How does an antibody grip a surface where charged side chains sit right beside greasy ones? This site, on a HicB-like antitoxin from Pseudomonadota, poses that problem. Its helices mix acids and a lysine with leucines, while neighboring strands and loops offer aromatic rings and bare backbone.

Target sequence: MFYPIVIHQEGDSAYGVTVPDLPGCFSAGDSLNKALINAKKAIKLHIESLLEDGESIPEGCELSRYTDDPKYSDGLWHIVEV

Starting antibody Fv: VH: QVQLQQSDAELVKPGASVKISCKASGYTFTDEPMHWAKQKPEQGLEWIGYINPSYGKIKYNEKFKGKATLTADKSSSTAYMQLNSLTSEDSAVYFCKRGLYGHWGQGTTLTVSS VL: DIQMTQSPASLSVSVGETVTITCRASENIKERLAWYQQKQGKSPQLLVYAADIRADGVPSRFSGSGSGTQYSLKINSLQSEDFGSYYCQHLRRSNPTFGGGTRLEIK

A model of the two together, with the target as the first chain:
């Protein structure tokens, strides 16, 4: 499964990660690579929690769905496979 | 910008019912379940249950079935917890909490006077 | 239900010390574990989730670790603002129970 993620950094702070298609799923890391590794783990555990609760698993949308959304205007996009 | 604003403290008599509210702002209310927790003075936290406001799915801790009733109003972005047949054991601070890892409300203190 | 055993229940320490708080689960929780900090009179705040991922804005002196049934929160070089209560919570099953808490007090 693939999910777009958006990575944010304000100044020299840690990297924050938002997963638009999985509300309440987030990640962070002290480096870009760590934030990406943490995002993959966070997404996997979030999906497993949804399955255990009998919830539906949202599909990842195409990046074009979000490119004009001001919520994410300053972010760097990646695609994560889980 | 995420805010969970809970209703004011309550002082009630045994046997009464109370309805605690949790108004959400700064995110899409229907995107995440609303969880509730209980904290007695000088004691730990207990999970009460959640409501998924999108589909109306509710799950309770077995200890709170019959005691707590969870509802949600999508039009006002407000979750509610009703507590019935109150006793002194129900005196606690009650929190709402956004999703699995989200922000917590400020807490609502319930005092059941004997 | 999964039981969470948190230890110690309380701890008196000085600023600058290193602290480790542990949670043991009664069964494998697959790293679905969160740590919260609660200051007196305040609501809990997330420190760590997924056992070892620090929440955004949490200082690097906090670190989570563990797998299976054994989990720890470590606070290096304790600061005066770190005193308060700490809780773990598992998120593996439909009843996400909390540990009993650890009160961290200034010596």
């Amino acid at each position: 499964m693939f999910y777009p993620i958006v990575i944010h950094q304000e100044g020299d702070s840690a990297y924050g990660v938002t997963v638009p298609d999985l509300p309440g799923c987030f990640s962070a890391g002290d480096s870009l690579n760590k934030a990406l590794i943490n995002a993959k783990k966070a997404i996997k555990l979030h999906i497993e929690s949804l399955l255990e609760d009998g919830e539906s698993i949202p599909e990842g949308c195409e990046l074009s769905r979000y490119t004009d959304d001001p919520k994410y205007s300053d972010g760097l996009w990646h695609i994560v496979e889980v | 910008q995420v805010q969970l604003q809970q209703s004011d403290a309550e002082l009630v008599k045994p046997g009464a019912s109370v309805k605690i509210s949790c108004k959400a702002s700064g995110y899409t209310f229907t995107d995440e379940p609303m969880h509730w927790a209980k904290q007695k003075p000088e004691q730990g936290l207990e999970w009460i249950g959640y409501i998924n406001p999108s589909y109306g799915k509710i799950k309770y801790n077995e200890k709170f079935k019959g005691k707590a009733t969870l509802t949600a109003d999508k039009s006002s972005s407000t979750a509610y917890m009703q507590l019935n047949s109150l006793t002194s054991e129900d005196s606690a601070v009650y929190f709402c909490k956004r999703g699995l890892y989200g922000h917590w409300g400020q807490g609502t203190t319930l005092t059941v006077s004997s | 239900d999964i039981q969470m055993t948190q230890s110690p229940a309380s701890l008196s320490v000085s600023v600058g010390e290193t602290v480790t708080i542990t949670c043991r689960a009664s069964e494998n929780i697959k790293e679905r574990l969160a740590w919260y900090q609660q200051k007196q009179g305040k609501s809990p705040q997330l420190l760590v989730y997924a056992a070892d991922i620090r929440a955004d804005g949490v200082p690097s002196r906090f670190s989570g670790s563990g797998s299976g049934t054994q989990y720890s929160l470590k606070i290096n070089s304790l600061q005066s603002e770190d005193f308060g209560s700490y809780y773990c919570q598992h998120l593996r099953r439909s009843n996400p129970t909390f540990g009993g808490g650890t009160r961290l007090e200034i010596k």

HC and LC mark the antibody's heavy and light chains, and residues without either tag belong to the target. Numbering runs sequentially along each chain. Each variant is compared with the parent sequence, meaning the best design so far. All structures and binding effects here are computed, and none is measured.

## LC position 56

What does LC D56Q do in CDR-L2? Predicted affinity increases. LC Asp56 only grazes the target's Gly16 and Ala28, whereas glutamine hydrogen-bonds to the Ala14 backbone and rests against Tyr15 and Gly16. A longer, neutral amide seems better suited to this stretch. The replacement enters the parent sequence.

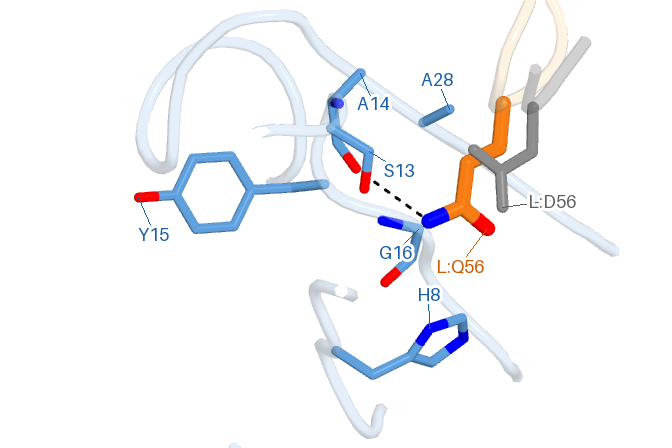
LC D56Q near target Ala14, Tyr15 and Gly16, with the old side chain gray, the new one orange and target residues blue. Each close-up shows one of several predicted models, with close polar atoms joined by dashes; the text counts only contacts that most of the models share.

## LC position 94

How does LC S94G fare in CDR-L3? It is disfavored by the calculation. Serine's marginal contact with Asp53 disappears, as does the distant bond from LC Gln56 to Ala14. Glycine may loosen the loop, though so small a local loss explains little.

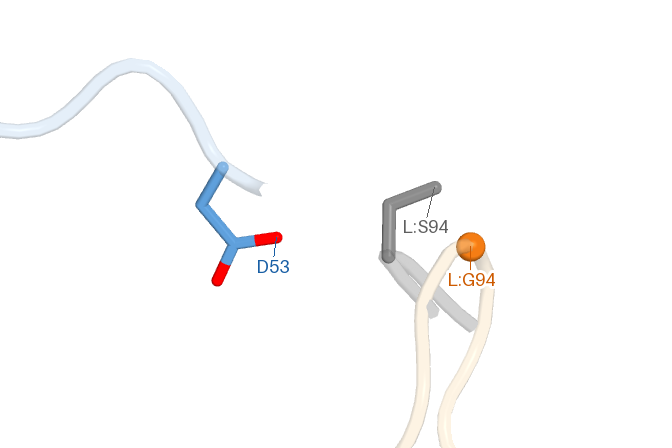
LC S94G beside target Asp53.

## HC position 57

What follows from HC K57F in CDR-H2? Predicted affinity decreases sharply. Lysine forms a salt bridge with Glu55 and a hydrogen bond to the Asp53 backbone. Phenylalanine can supply neither and finds no lasting contact, suggesting that this acidic patch needs a polar, positive partner.

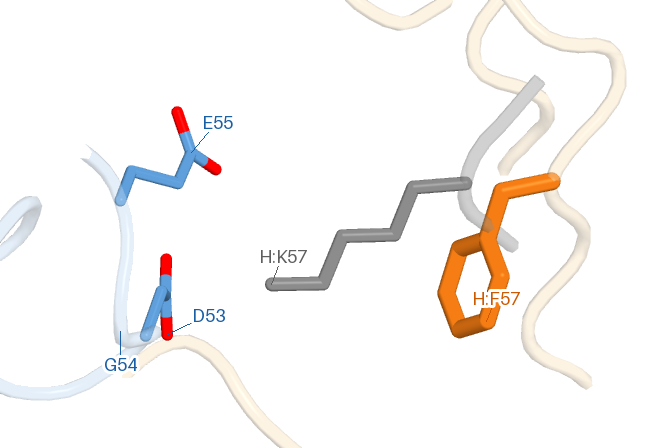
HC K57F with target Asp53, Gly54 and Glu55.

## LC position 53

Does the isomer swap LC I53L matter? It is expected to hurt. Both side chains lie against Asn38 and Lys41, and leucine also reaches Ala42, so the contacts do not explain the decline. Isoleucine's branching near the backbone may simply fit better.

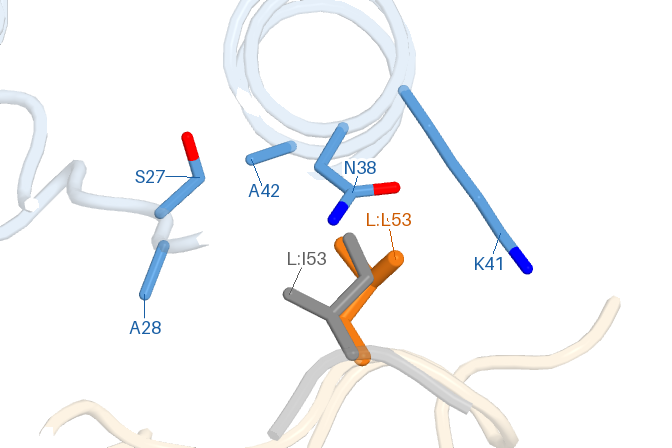
LC I53L among target Asn38, Lys41 and Ala42.

## LC position 93

What about LC R93L in CDR-L3? This variant is a better predicted binder. Arginine hardly reaches Glu52, while leucine settles against Ser49, Leu50 and Asp53. Asp53 also gains a hydrogen bond from HC Tyr50 and a salt bridge from HC Lys57. A compact hydrophobic group apparently helps seat both chains, and the parent sequence takes it on.

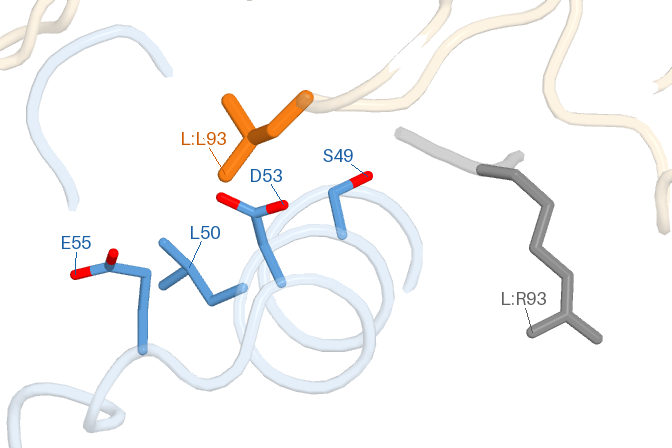
LC R93L with target Ser49, Leu50 and Asp53, the old binder overlaid on the new pose.

## A polar group at LC 93

How does LC L93N compare? It is far inferior by the score. Asparagine is close to leucine in size but merely brushes Glu52, giving up Ser49, Leu50 and Asp53. The new HC bonds to Asp53 vanish too, and a salt bridge gained between LC Arg32 and Glu48 does not compensate. Size alone seems insufficient here.

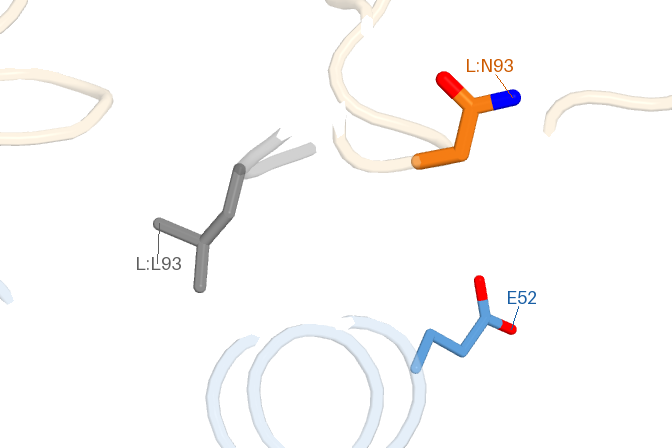
LC L93N near target Glu52, the old binder overlaid on the new pose.

## HC position 32

What happens with HC E32I in CDR-H1? The calculation strongly disfavors it. Glutamate and isoleucine both lie against Pro23 and Gly24, so the contacts leave this unexplained. The acid may matter for electrostatics or for the shape of its own loop.

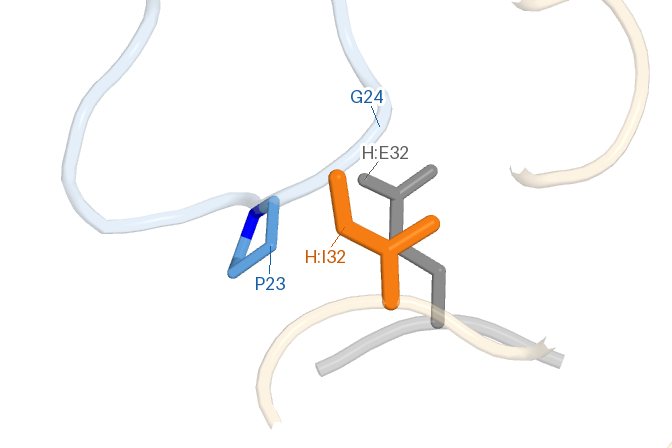
HC E32I beside target Pro23 and Gly24.

## A charge at LC 94

How is LC S94R received next to an aspartate? Predicted affinity decreases. In the current parent sequence, serine hydrogen-bonds to Asp53. Arginine only skims that residue, which also loses its salt bridge with HC Lys57. The long side chain probably disturbs the arrangement more than its charge helps.

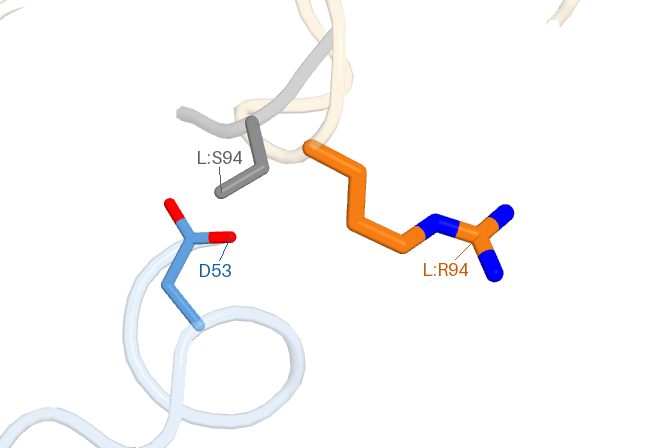
LC S94R next to target Asp53.

## Histidine at HC 32

What does HC E32H bring? It gives a much poorer predicted binder. Histidine keeps Pro23 but loses Gly24, while HC Tyr50 no longer leans on Asp53, nor LC Ile53 on Lys41. Polarity alone does not seem to substitute for glutamate.

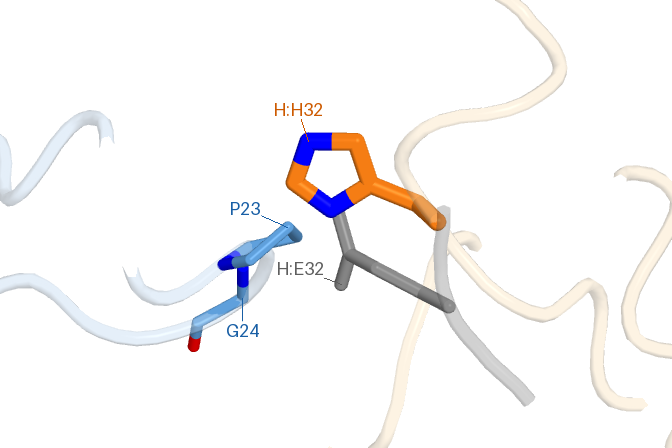
HC E32H with target Pro23 and Gly24.

## HC position 50

What is the effect of HC Y50N in CDR-H2? It is expected to hurt. Tyrosine both touches and hydrogen-bonds to Asp53, whereas asparagine, probably too short, makes no stable contact. The neighboring links from HC Tyr55 to Glu55 and from the HC Lys57 charge to Asp53 also go, suggesting a mutually supporting network.

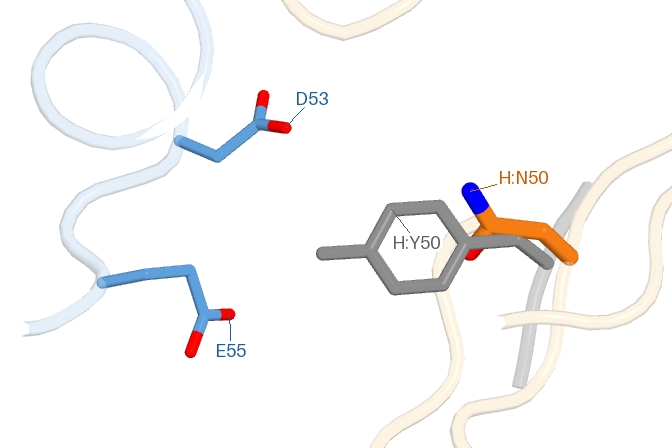
HC Y50N with target Asp53 and Glu55.

## HC position 100

Does HC L100M in CDR-H3 shift the balance? Predicted affinity is essentially unchanged. Methionine keeps leucine's contact with Ser49 and adds His46, but LC Leu93 loses touch with Ser49. Gain and loss may cancel, and the parent sequence keeps leucine.

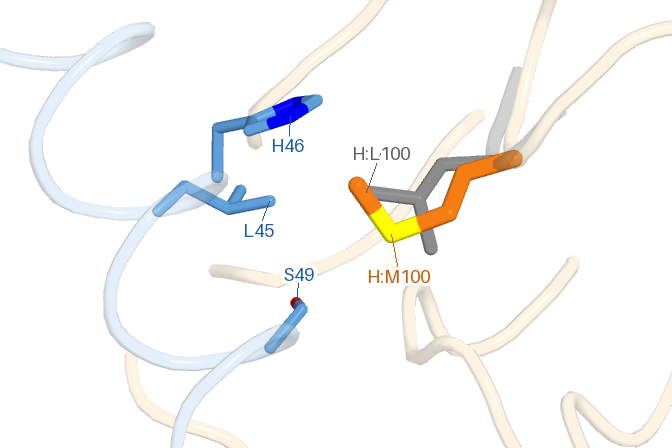
HC L100M near target His46 and Ser49.

## LC position 49

What comes of removing a framework hydroxyl with LC Y49F? The calculation favors it. Tyrosine hydrogen-bonds to the backbone of Phe26 and Ser27 and lies against Phe26. Phenylalanine gives up those bonds and makes close contact with both residues. Perhaps the hydroxyl's bonds do not repay the cost of shedding its water. This replacement joins the parent sequence.

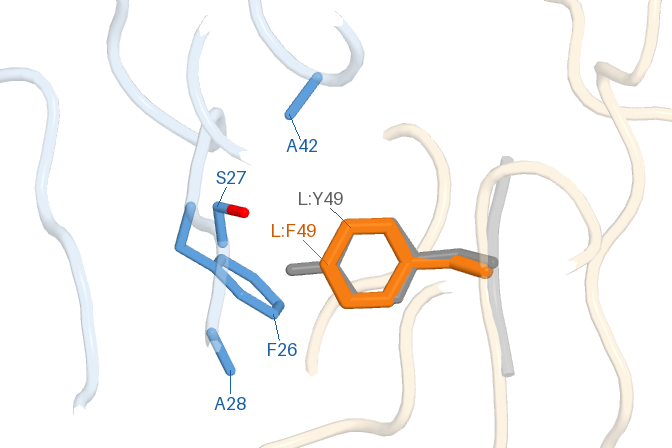
LC Y49F beside target Phe26 and Ser27.

## LC position 91

How does LC L91Y do in CDR-L3? It is inferior by the score. Leucine meets the target's Leu45 in a natural hydrophobic pairing, which tyrosine trades for a glancing touch on Ser49. HC Leu100 also loses Ser49, so the ring may be too bulky for this space.

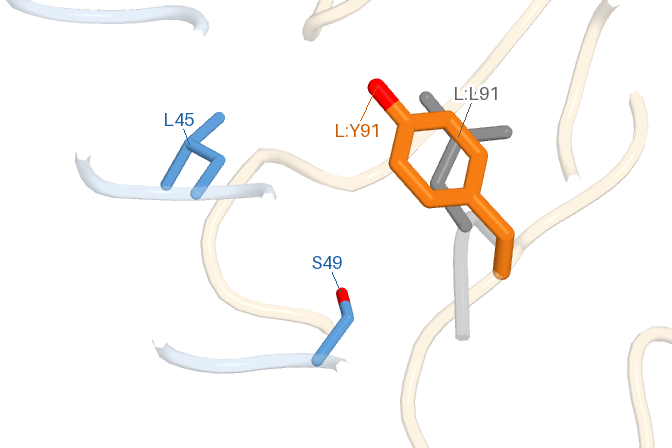
LC L91Y with target Leu45 and Ser49.

## A ring at LC 93

Where does LC L93F land? It is a poorer predicted binder. Phenylalanine abandons Ser49, Leu50 and Asp53 for Glu52, which it touches and hydrogen-bonds through its own backbone. Asp53 again loses the HC Tyr50 hydrogen bond and the HC Lys57 salt bridge. Taken with arginine and asparagine, this suggests that the position needs leucine's shape as well as its hydrophobicity.

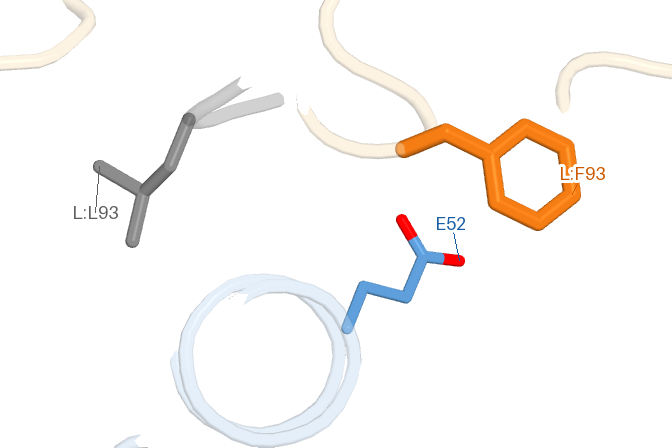
LC L93F near target Glu52, the old binder overlaid on the new pose.

## Tyrosine at HC 32

And HC E32Y? Predicted affinity decreases steeply. Tyrosine retains Pro23 and Gly24 and adds a hydrogen bond to the Gly24 backbone, but HC Tyr101 loses its bond to Phe26, and contacts with Ser49 and Asp53 thin out. Isoleucine, histidine and tyrosine all remove the negative charge, a plausible but unproven common cause.

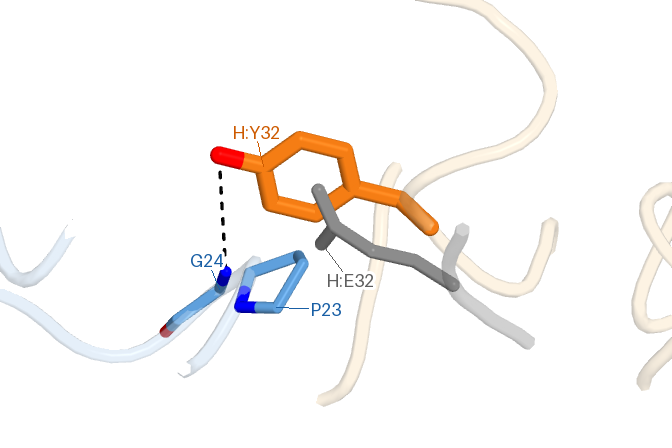
HC E32Y against target Pro23 and Gly24.

## LC position 32

What does LC R32L do in CDR-L1? The calculation disfavors it. Arginine touches Leu45, hydrogen-bonds to Ser49 and forms a salt bridge with Glu52. Leucine preserves only the first of these. Unlike the loosely engaged arginine once at LC 93, this one appears to use both its hydrocarbon stem and its charged tip.

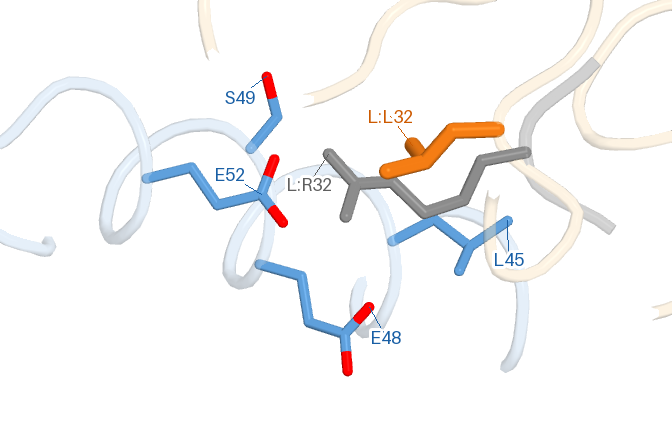
LC R32L among target Leu45, Ser49 and Glu52.

## What this target wants

The best design carries LC Y49F + D56Q + R93L. It is far superior to the starting antibody by the score, and its interface is predicted with confidence.

Final sequence: VH: QVQLQQSDAELVKPGASVKISCKASGYTFTDEPMHWAKQKPEQGLEWIGYINPSYGKIKYNEKFKGKATLTADKSSSTAYMQLNSLTSEDSAVYFCKRGLYGHWGQGTTLTVSS VL: DIQMTQSPASLSVSVGETVTITCRASENIKERLAWYQQKQGKSPQLLVFAADIRAQGVPSRFSGSGSGTQYSLKINSLQSEDFGSYYCQHLRLSNPTFGGGTRLEIK

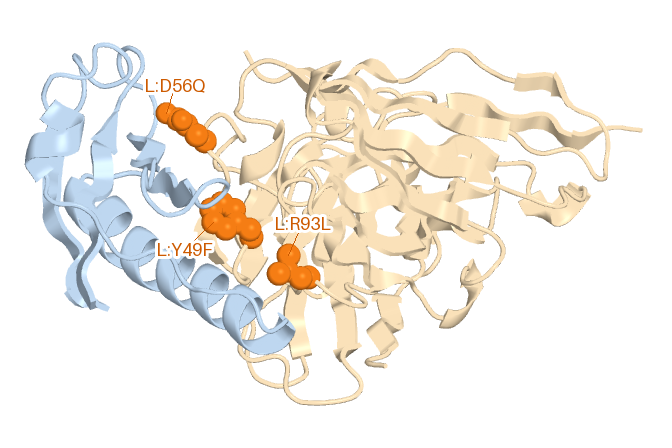
The whole final complex, with the target pale blue, the binder pale orange and side chains that differ from the start as orange spheres.

The predictions favor a polar network around the target's acids: HC Tyr50 and LC Ser94 bonding to Asp53, HC Lys57 pairing with Asp53 and Glu55, and LC Arg32 reaching Glu52. Beside it, they favor compact hydrophobic groups, with LC Leu93 against Ser49 and Leu50, LC Leu91 on Leu45, and LC Ile53 by Asn38 and Lys41. Leucine and methionine serve about equally at HC 100.

Away from the helices, the calculation prefers phenylalanine at LC 49 against Phe26, glutamine at LC 56 by the Ala14 backbone, and glutamate at HC 32 by Pro23. The modelled salt bridges from LC Glu31 and LC Asp52 to Lys41, LC Arg54 to Asp30, and LC Arg92 to Glu52 persist, but no variant tests them.

The predictions argue most strongly against replacing HC Glu32, putting a hydrophobic ring at HC 57 or making LC 93 a small polar residue. They also discourage aromatic rings at LC 91 and LC 93, and glycine or arginine at LC 94. An extra charge or hydrogen bond is no guarantee of higher predicted affinity, especially when it unsettles the contacts around Asp53.